Nanobody design against the HTH-type transcriptional regulator PuuR

The target was PuuR from Planctomycetaceae: MTTIEEKFGKIVRQLREQQGHSQEGFASLAGVHRTYMSSIERGKVQVSIHVAQKLADALGMPLSKVFAQLEKLP

The starting nanobody, numbered sequentially along its chain: QVQLVESGGGSVQAGGSLRLSCAASGQFALVLIVGWFRQAPGKEREGVAALRIYPGSTYYADSVKGRFTVSLDNAKNTVYLQMNSLKPEDTALYYCAADFRKTASESRPEDYKYWGQGTQVTVSA

Backbone model:
Amino acid sequence: MTTIEEKFGKIVRQLREQQGHSQEGFASLAGVHRTYMSSIERGKVQVSIHVAQKLADALGMPLSKVFAQLEKLP
Amino acid sequence: QVQLVESGGGSVQAGGSLRLSCAASGQFALVLIVGWFRQAPGKEREGVAALRIYPGSTYYADSVKGRFTVSLDNAKNTVYLQMNSLKPEDTALYYCAADFRKTASESRPEDYKYWGQGTQVTVSA
């Protein structure tokens, strides 16, 4: 069973890649360290609401929209 | 991938109105900006209007402010351009375009990845 952390990390990675951002460039845009960004995308950390909002801001979409994309995952 | 199809073009007399539609299919949920562009013969493609989907802000070129309105029907994945008080100078091939990045500029065609085929608008005097 896929964890919520794994689903969130996957959706953030997919959205970042579709926008053409490298992981390092996106981490800089979101104001998080690159190793933390790697851990987020791999689903290895529990992300706070604050950090989730920063990621959504970097993606340029509401956090609710990010979760809507996540909820479409199997 | 997003596919865009424009419709609603045609001929109208000066002072008339037309509404263009840009129907989107594919990954429209990922689109952050939709722009309307136009190109008259012998001229460069120019930005006319744009809509940033979040938070819903709009852009208009000075030549169309107060006459054109861009809007979105989320249920139909369709962006509209309502064109009122049309002038012969508005005659052009109109395109809709879309992009997934918040950094795309409203009026720069180079910043948009996805394009429709265009619909002709002709305004006679």

All structures and binding outcomes here were computer predictions, not measurements.

Step 1. L30I with Y54L ranked worse than the starting baseline. The binder's Leu30, in CDR1, had rested against target Gln18 and Gln69, while its CDR2 Tyr54 covered target Met61, Pro62 and Lys65. The variant could not be placed reliably, perhaps because branching closer to the backbone at 30 or losing the broad ring at 54 spoiled the fit.

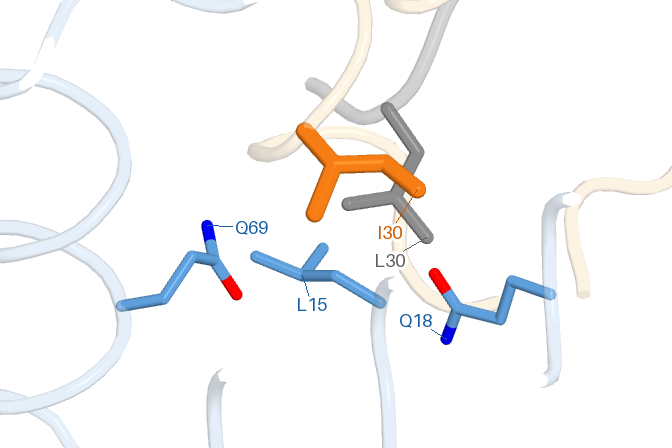
L30I near target Leu15, Gln18 and Gln69, with the old side chain gray, the new one orange and target residues blue. Here and below, any dashes link polar atoms that lie close in one sampled model; the text goes by what most predictions agree on, which may be fewer bonds.

Step 2. A29D, L30H and K102V weakened predicted binding and left the pose uncertain. In CDR3, Lys102 had hydrogen-bonded to the backbone of target Asp57 and lain against Ala58 and Gly60; valine has no side-chain donor for that bond. The CDR1 swaps also put polar groups where Ala29 had grazed target Met61 and Gln69 and where Leu30 had offered a nonpolar surface.

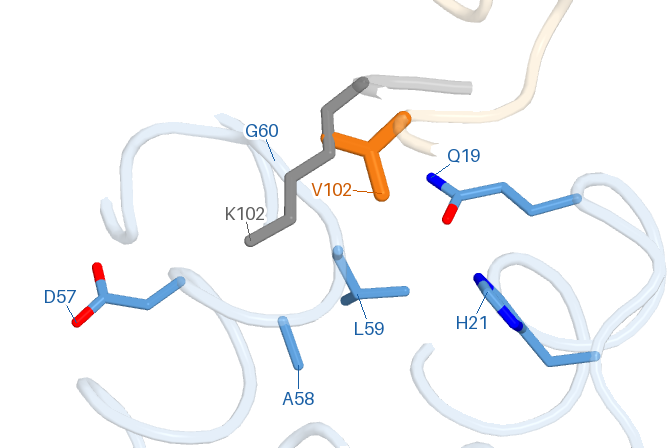
K102V beside target Asp57, Ala58, Leu59 and Gly60.

Step 3. A29F with T103E ranked better and became the baseline. Phe29 settled against target Gln69, which alanine had only brushed. In CDR3, Glu103 hydrogen-bonded to target His21, where threonine had made no lasting contact. Both longer side chains appeared to bridge a gap, though their contributions could not be separated.

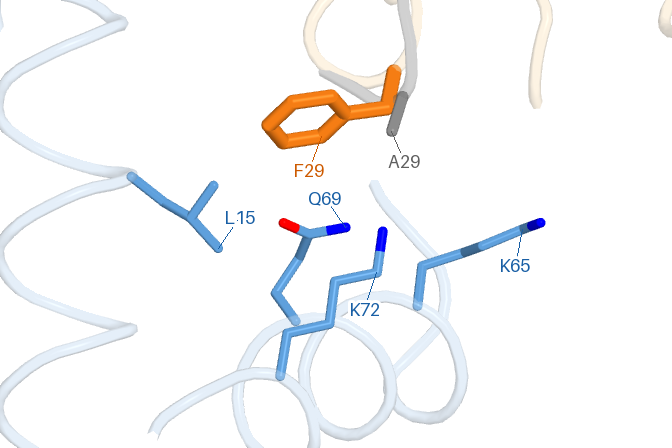
A29F among target Leu15, Lys65, Gln69 and Lys72.

Step 4. Q27H and K102Q made predicted binding far weaker. The binder's Gln27 had only skimmed target Gln18, whereas Lys102 had bonded to the target backbone at Asp57. Glutamine removed a charge but could still donate a hydrogen bond, and without a dependable pose neither swap could be singled out.

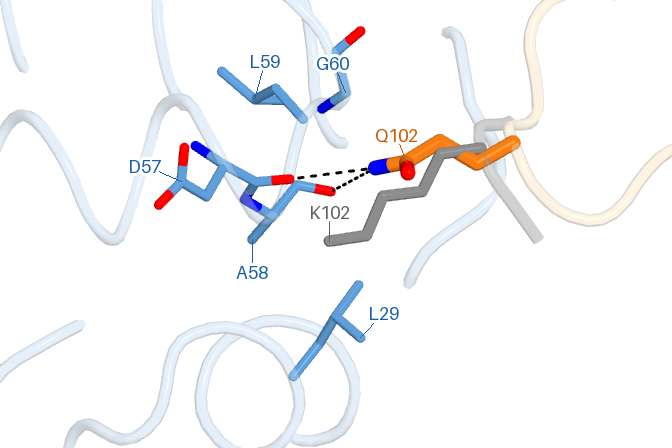
K102Q near target Asp57, Ala58, Leu59 and Gly60.

Step 5. P55K with K102Q ranked better, and both were carried forward. Gln102 hydrogen-bonded to the backbone of target Asp57 and Ala58, a natural role for an amide near a helix end. Position 55, in CDR2, made no steady contact as proline or lysine. The binder's Phe100 shifted its packing from target Gln19 to Gln18, and its Leu32 lost touch with target Met61. Since Gln102 was tolerated here, either His27 had caused the trouble in step 4 or Lys55 helped indirectly.

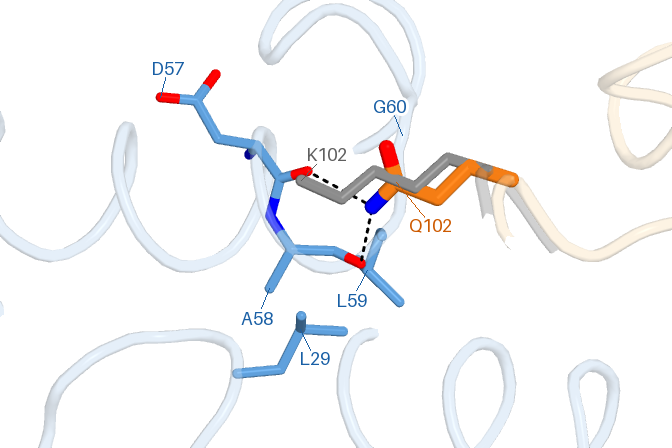
K102Q with target Leu29 and the stretch from Asp57 to Gly60.

Step 6. L32Q with E103I ranked far worse. In CDR1, Gln32 traded leucine's contact with target Gly60 for a hydrogen bond to the Leu59 backbone, but Ile103 lost the bond to target His21. The binder's Phe29 gained contact with target Leu15, its Gln102 switched a bond from target Asp57 to Leu59, and its Phe100 lost a backbone bond to target Gln19. The new contacts apparently could not make up for those lost.

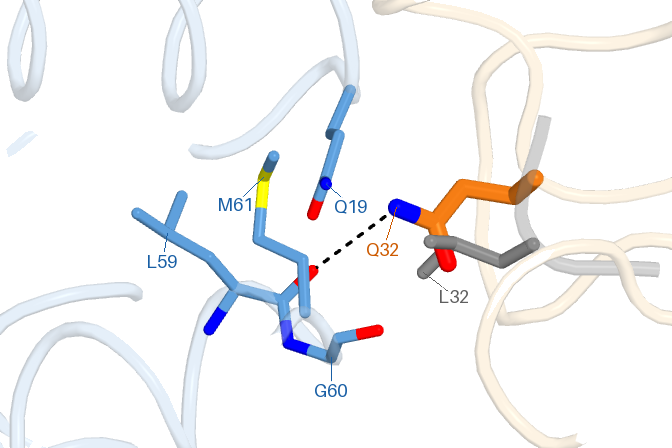
L32Q beside target Gln19, Leu59, Gly60 and Met61.

Step 7. Predicted binding was far weaker with F29T, F100R and E103K, and no clear pose emerged. Thr29 removed the ring that had met target Gln69, Arg100 replaced the ring against target Gln18 with a charged group, and Lys103 reversed the charge facing target His21. Any of these could have been costly.

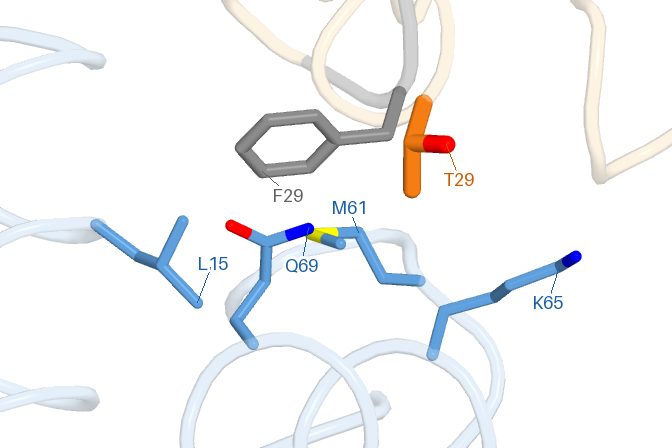
F29T near target Leu15, Met61, Lys65 and Gln69.

Step 8. Y54K with R101Y ranked far worse. Lysine offered a thin, charged chain in place of the ring over target Met61 and Pro62, and may have been repelled by target Lys65. In CDR3, tyrosine replaced the flexible Arg101 that had leaned on target Gln19. The placement was too uncertain to test either explanation.

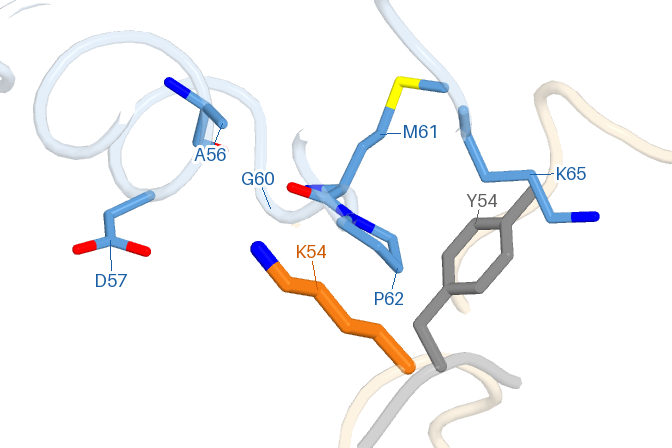
Y54K, overlaid on the baseline pose, near target Asp57, Met61, Pro62 and Lys65.

Step 9. L32V and Y54L gave far weaker predicted binding, with no trustworthy pose. Both new side chains were hydrophobic, but smaller than those they replaced. Valine may have fallen short of target Gly60, and leucine lacked tyrosine's flat face for target Met61, Pro62 and Lys65.

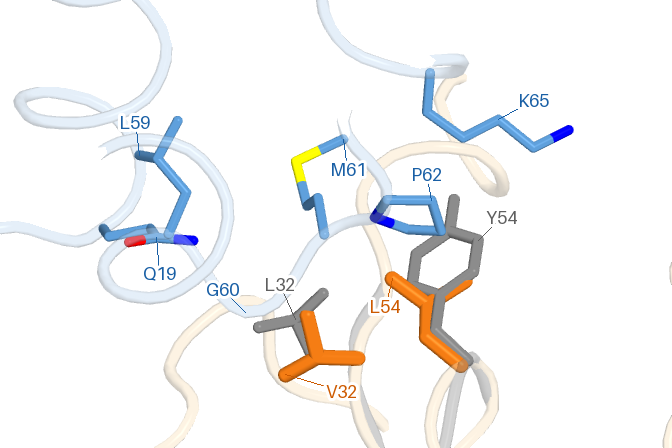
Y54L and L32V, overlaid on the baseline pose, near target Gly60, Met61, Pro62 and Lys65.

Step 10. Y54G with E103D ranked far below the baseline and could not be docked convincingly. Glycine removed the whole side chain that had covered target Met61, Pro62 and Lys65. Aspartate kept the charge of Glu103 but was a carbon shorter, possibly too short to reach target His21.

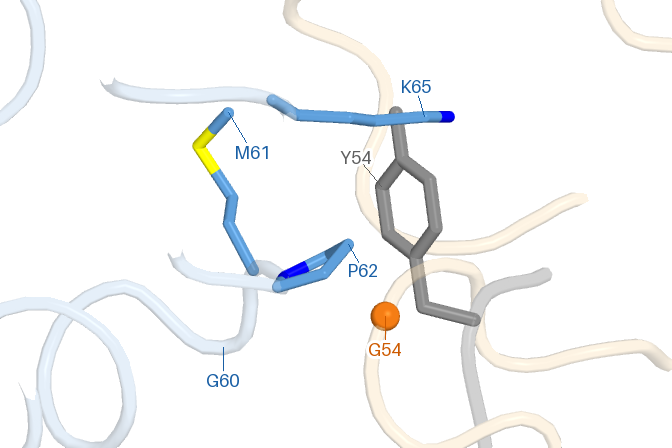
Y54G opposite target Gly60, Met61, Pro62 and Lys65.

Step 11. With K55G, E103T and S107D, predicted binding was far weaker and the pose unresolved. Neither Lys55 nor the CDR3 residue Ser107 had held a steady contact, so the return to threonine at 103, giving up the partner for target His21, was the most visible loss. Changes in loop flexibility or charge could also have mattered.

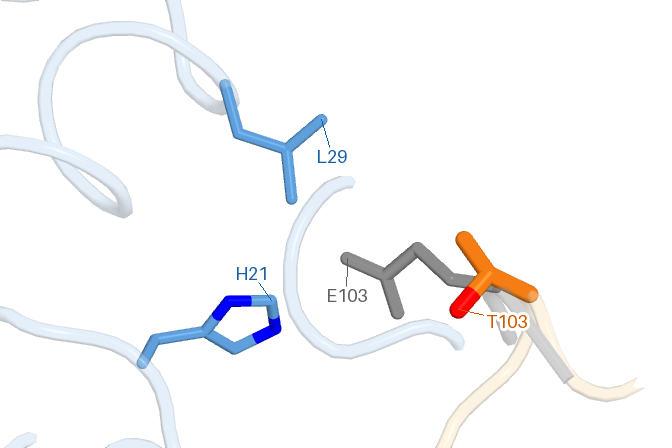
E103T near target His21 and Leu29.

Step 12. F29L with L32S ranked far worse. Both swaps trimmed CDR1, taking away the ring against target Gln69 and the leucine against target Gly60. Reduced surface contact was a plausible cause, though the model found no reliable arrangement to confirm it.

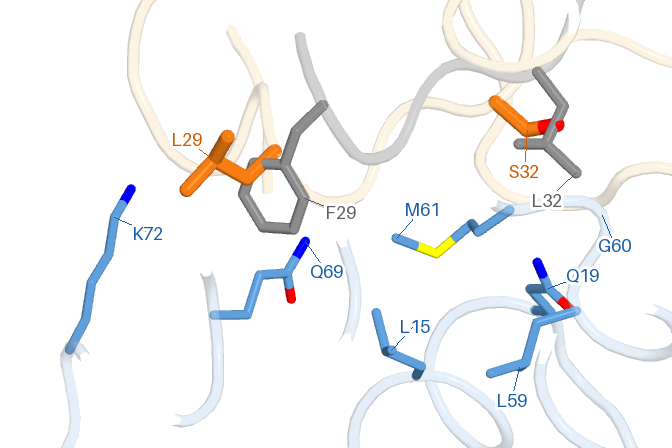
F29L and L32S near target Leu15, Leu59, Gly60, Met61 and Gln69.

Step 13. Y54I and Q102F left predicted binding far weaker and the binder's position in doubt. Isoleucine was a compact, branched substitute for the ring over target Met61, Pro62 and Lys65. Phenylalanine could not supply the hydrogen bonds that Gln102 had made to the backbone of target Asp57 and Ala58.

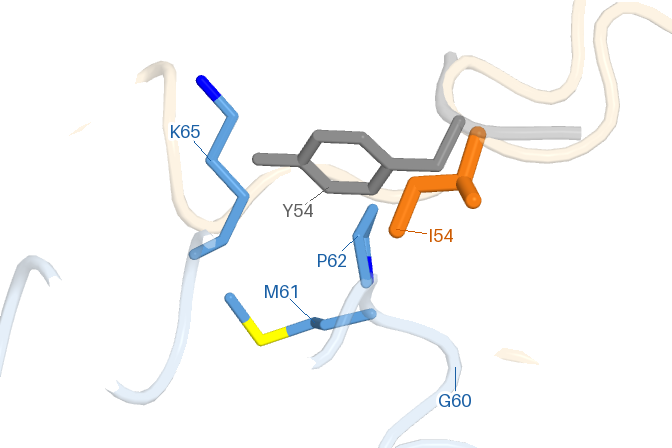
Y54I, overlaid on the baseline pose, beside target Gly60, Met61, Pro62 and Lys65.

Step 14. L32N, D99E and F100M ranked better and formed the new baseline. Asn32 hydrogen-bonded to the backbone of target Leu59 while keeping contact with Gly60, a combination the longer glutamine had not achieved in step 6. Met100 kept the backbone bond to target Gln19 and lay against that residue instead of Gln18. Glu99, like the aspartate before it, made no stable contact. Elsewhere, the binder's Leu30 gained a backbone bond to target Gln19, Arg101 met target His21, and Glu103 met target Leu29, while Gln102 lost its bonds to target Asp57 and Ala58. The gain seemed to reflect a broader resettling that could not be assigned to one swap.

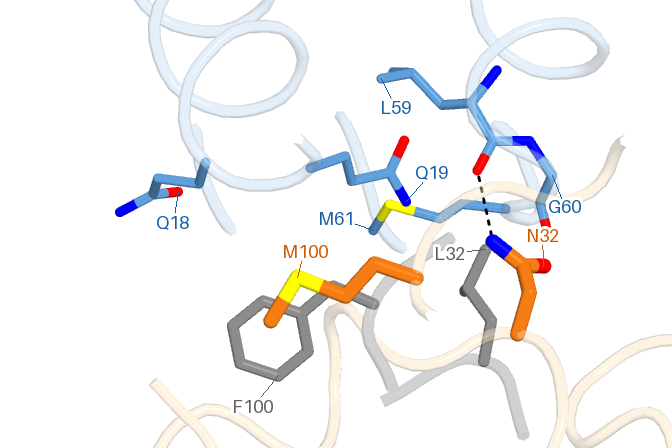
L32N and F100M with target Gln18, Gln19, Leu59, Gly60 and Met61.

Step 15. Y54M, M100H and E103Y ranked far worse, without a credible pose. Methionine lacked the rigid ring that had covered target Met61 and Pro62, and histidine put a polar ring where Met100 had fitted against target Gln19. Tyr103 replaced the acidic side chain that had engaged target His21 and Leu29 with a bulky neutral one.

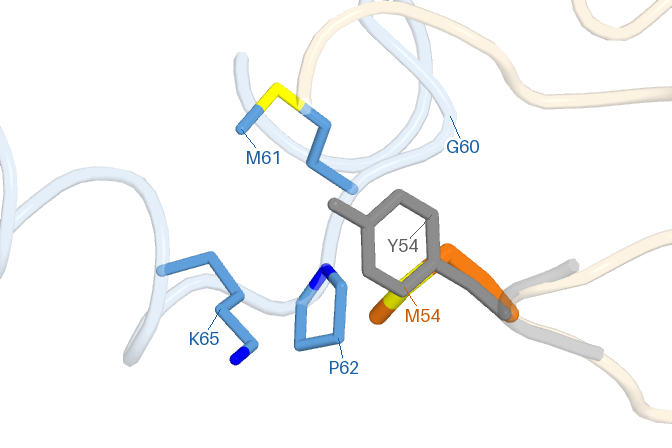
Y54M, overlaid on the baseline pose, near target Gly60, Met61, Pro62 and Lys65.

Step 16. F29L, Y54P and E103Y produced far weaker predicted binding. Together they altered the side chains facing target Gln69, the Met61 patch and His21, disturbing every CDR at once. Proline may also have strained CDR2, but the pose was too ambiguous to say.

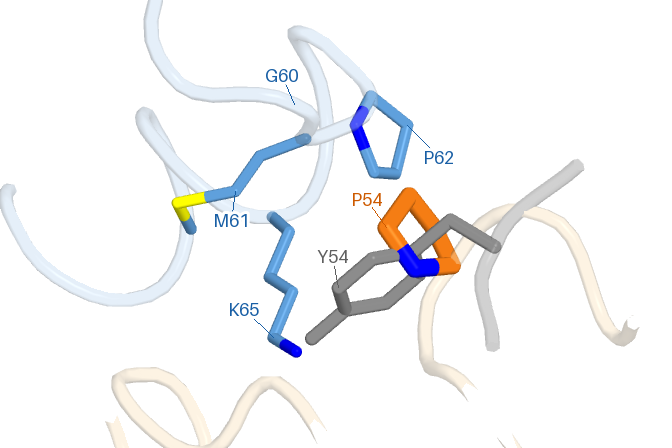
Y54P facing target Gly60, Met61, Pro62 and Lys65.

Step 17. R101S with E103D ranked far worse, and the complex was poorly defined. The binder's Arg101 had lain against target His21, while Glu103 bonded to it and touched target Leu29. Both replacements were shorter, which suggested that reach mattered here and that keeping the negative charge was not enough to rescue the pair.

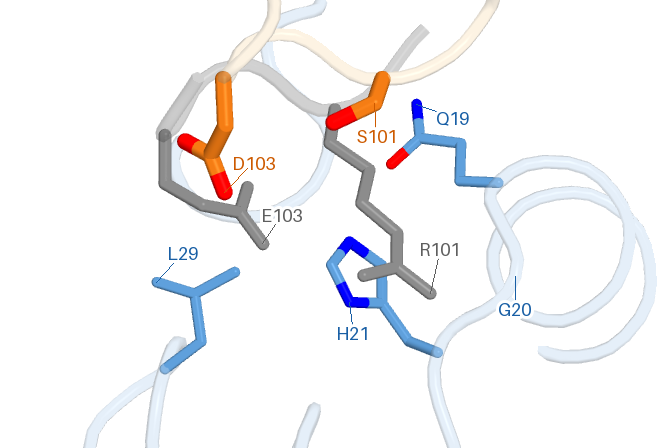
R101S and E103D near target Gln19, Gly20, His21 and Leu29.

Step 18. L30R with Y54W made predicted binding far weaker and yielded no settled pose. Arginine put a long, charged chain where Leu30 had touched target Gln18 and bonded through its backbone to Gln19. Tryptophan stayed aromatic but was larger than tyrosine and lacked its hydroxyl. Either swap could have upset the fit.

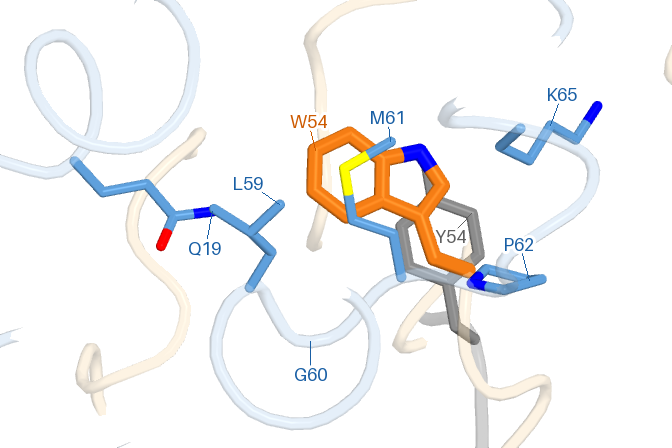
Y54W beside target Gly60, Met61, Pro62 and Lys65.

The best design was the baseline from step 14, carrying A29F, L32N, P55K, D99E, F100M, K102Q and T103E. It ranked far better than the start, with a confidently predicted interface.

Its sequence was: QVQLVESGGGSVQAGGSLRLSCAASGQFFLVNIVGWFRQAPGKEREGVAALRIYKGSTYYADSVKGRFTVSLDNAKNTVYLQMNSLKPEDTALYYCAAEMRQEASESRPEDYKYWGQGTQVTVSA

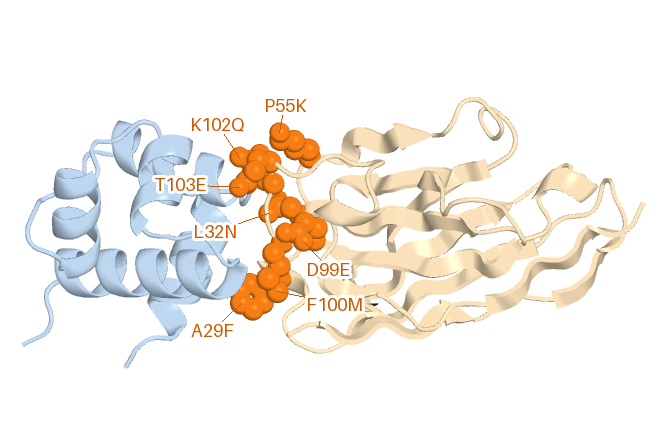
The final complex, with the target pale blue, the binder pale orange and side chains that differ from the start as orange spheres.

For this target, the predictions favored a binder that paired close packing with hydrogen bonds to exposed backbone. In CDR1, that meant an aromatic Phe29 against target Gln69, Leu30 against Gln18, and a short amide, Asn32, at the Leu59 backbone and Gly60. In CDR2, it meant Tyr54 over target Met61, Pro62 and Lys65. Every variant that replaced this tyrosine ranked worse, whether with a smaller or larger residue, although each carried other swaps too.

In CDR3, the predictions favored a flexible, nonpolar Met100 against target Gln19, which also bonded to the binder's backbone at 30 and 100. They favored long side chains at target His21, namely Arg101 and the acidic Glu103, and a polar Gln102 beside target Gly60. The changes to avoid, with the same caution about combined swaps, were replacing Tyr54 or Leu30, shrinking Phe29 or Arg101, making position 102 hydrophobic, and shortening Glu103 or removing its negative charge.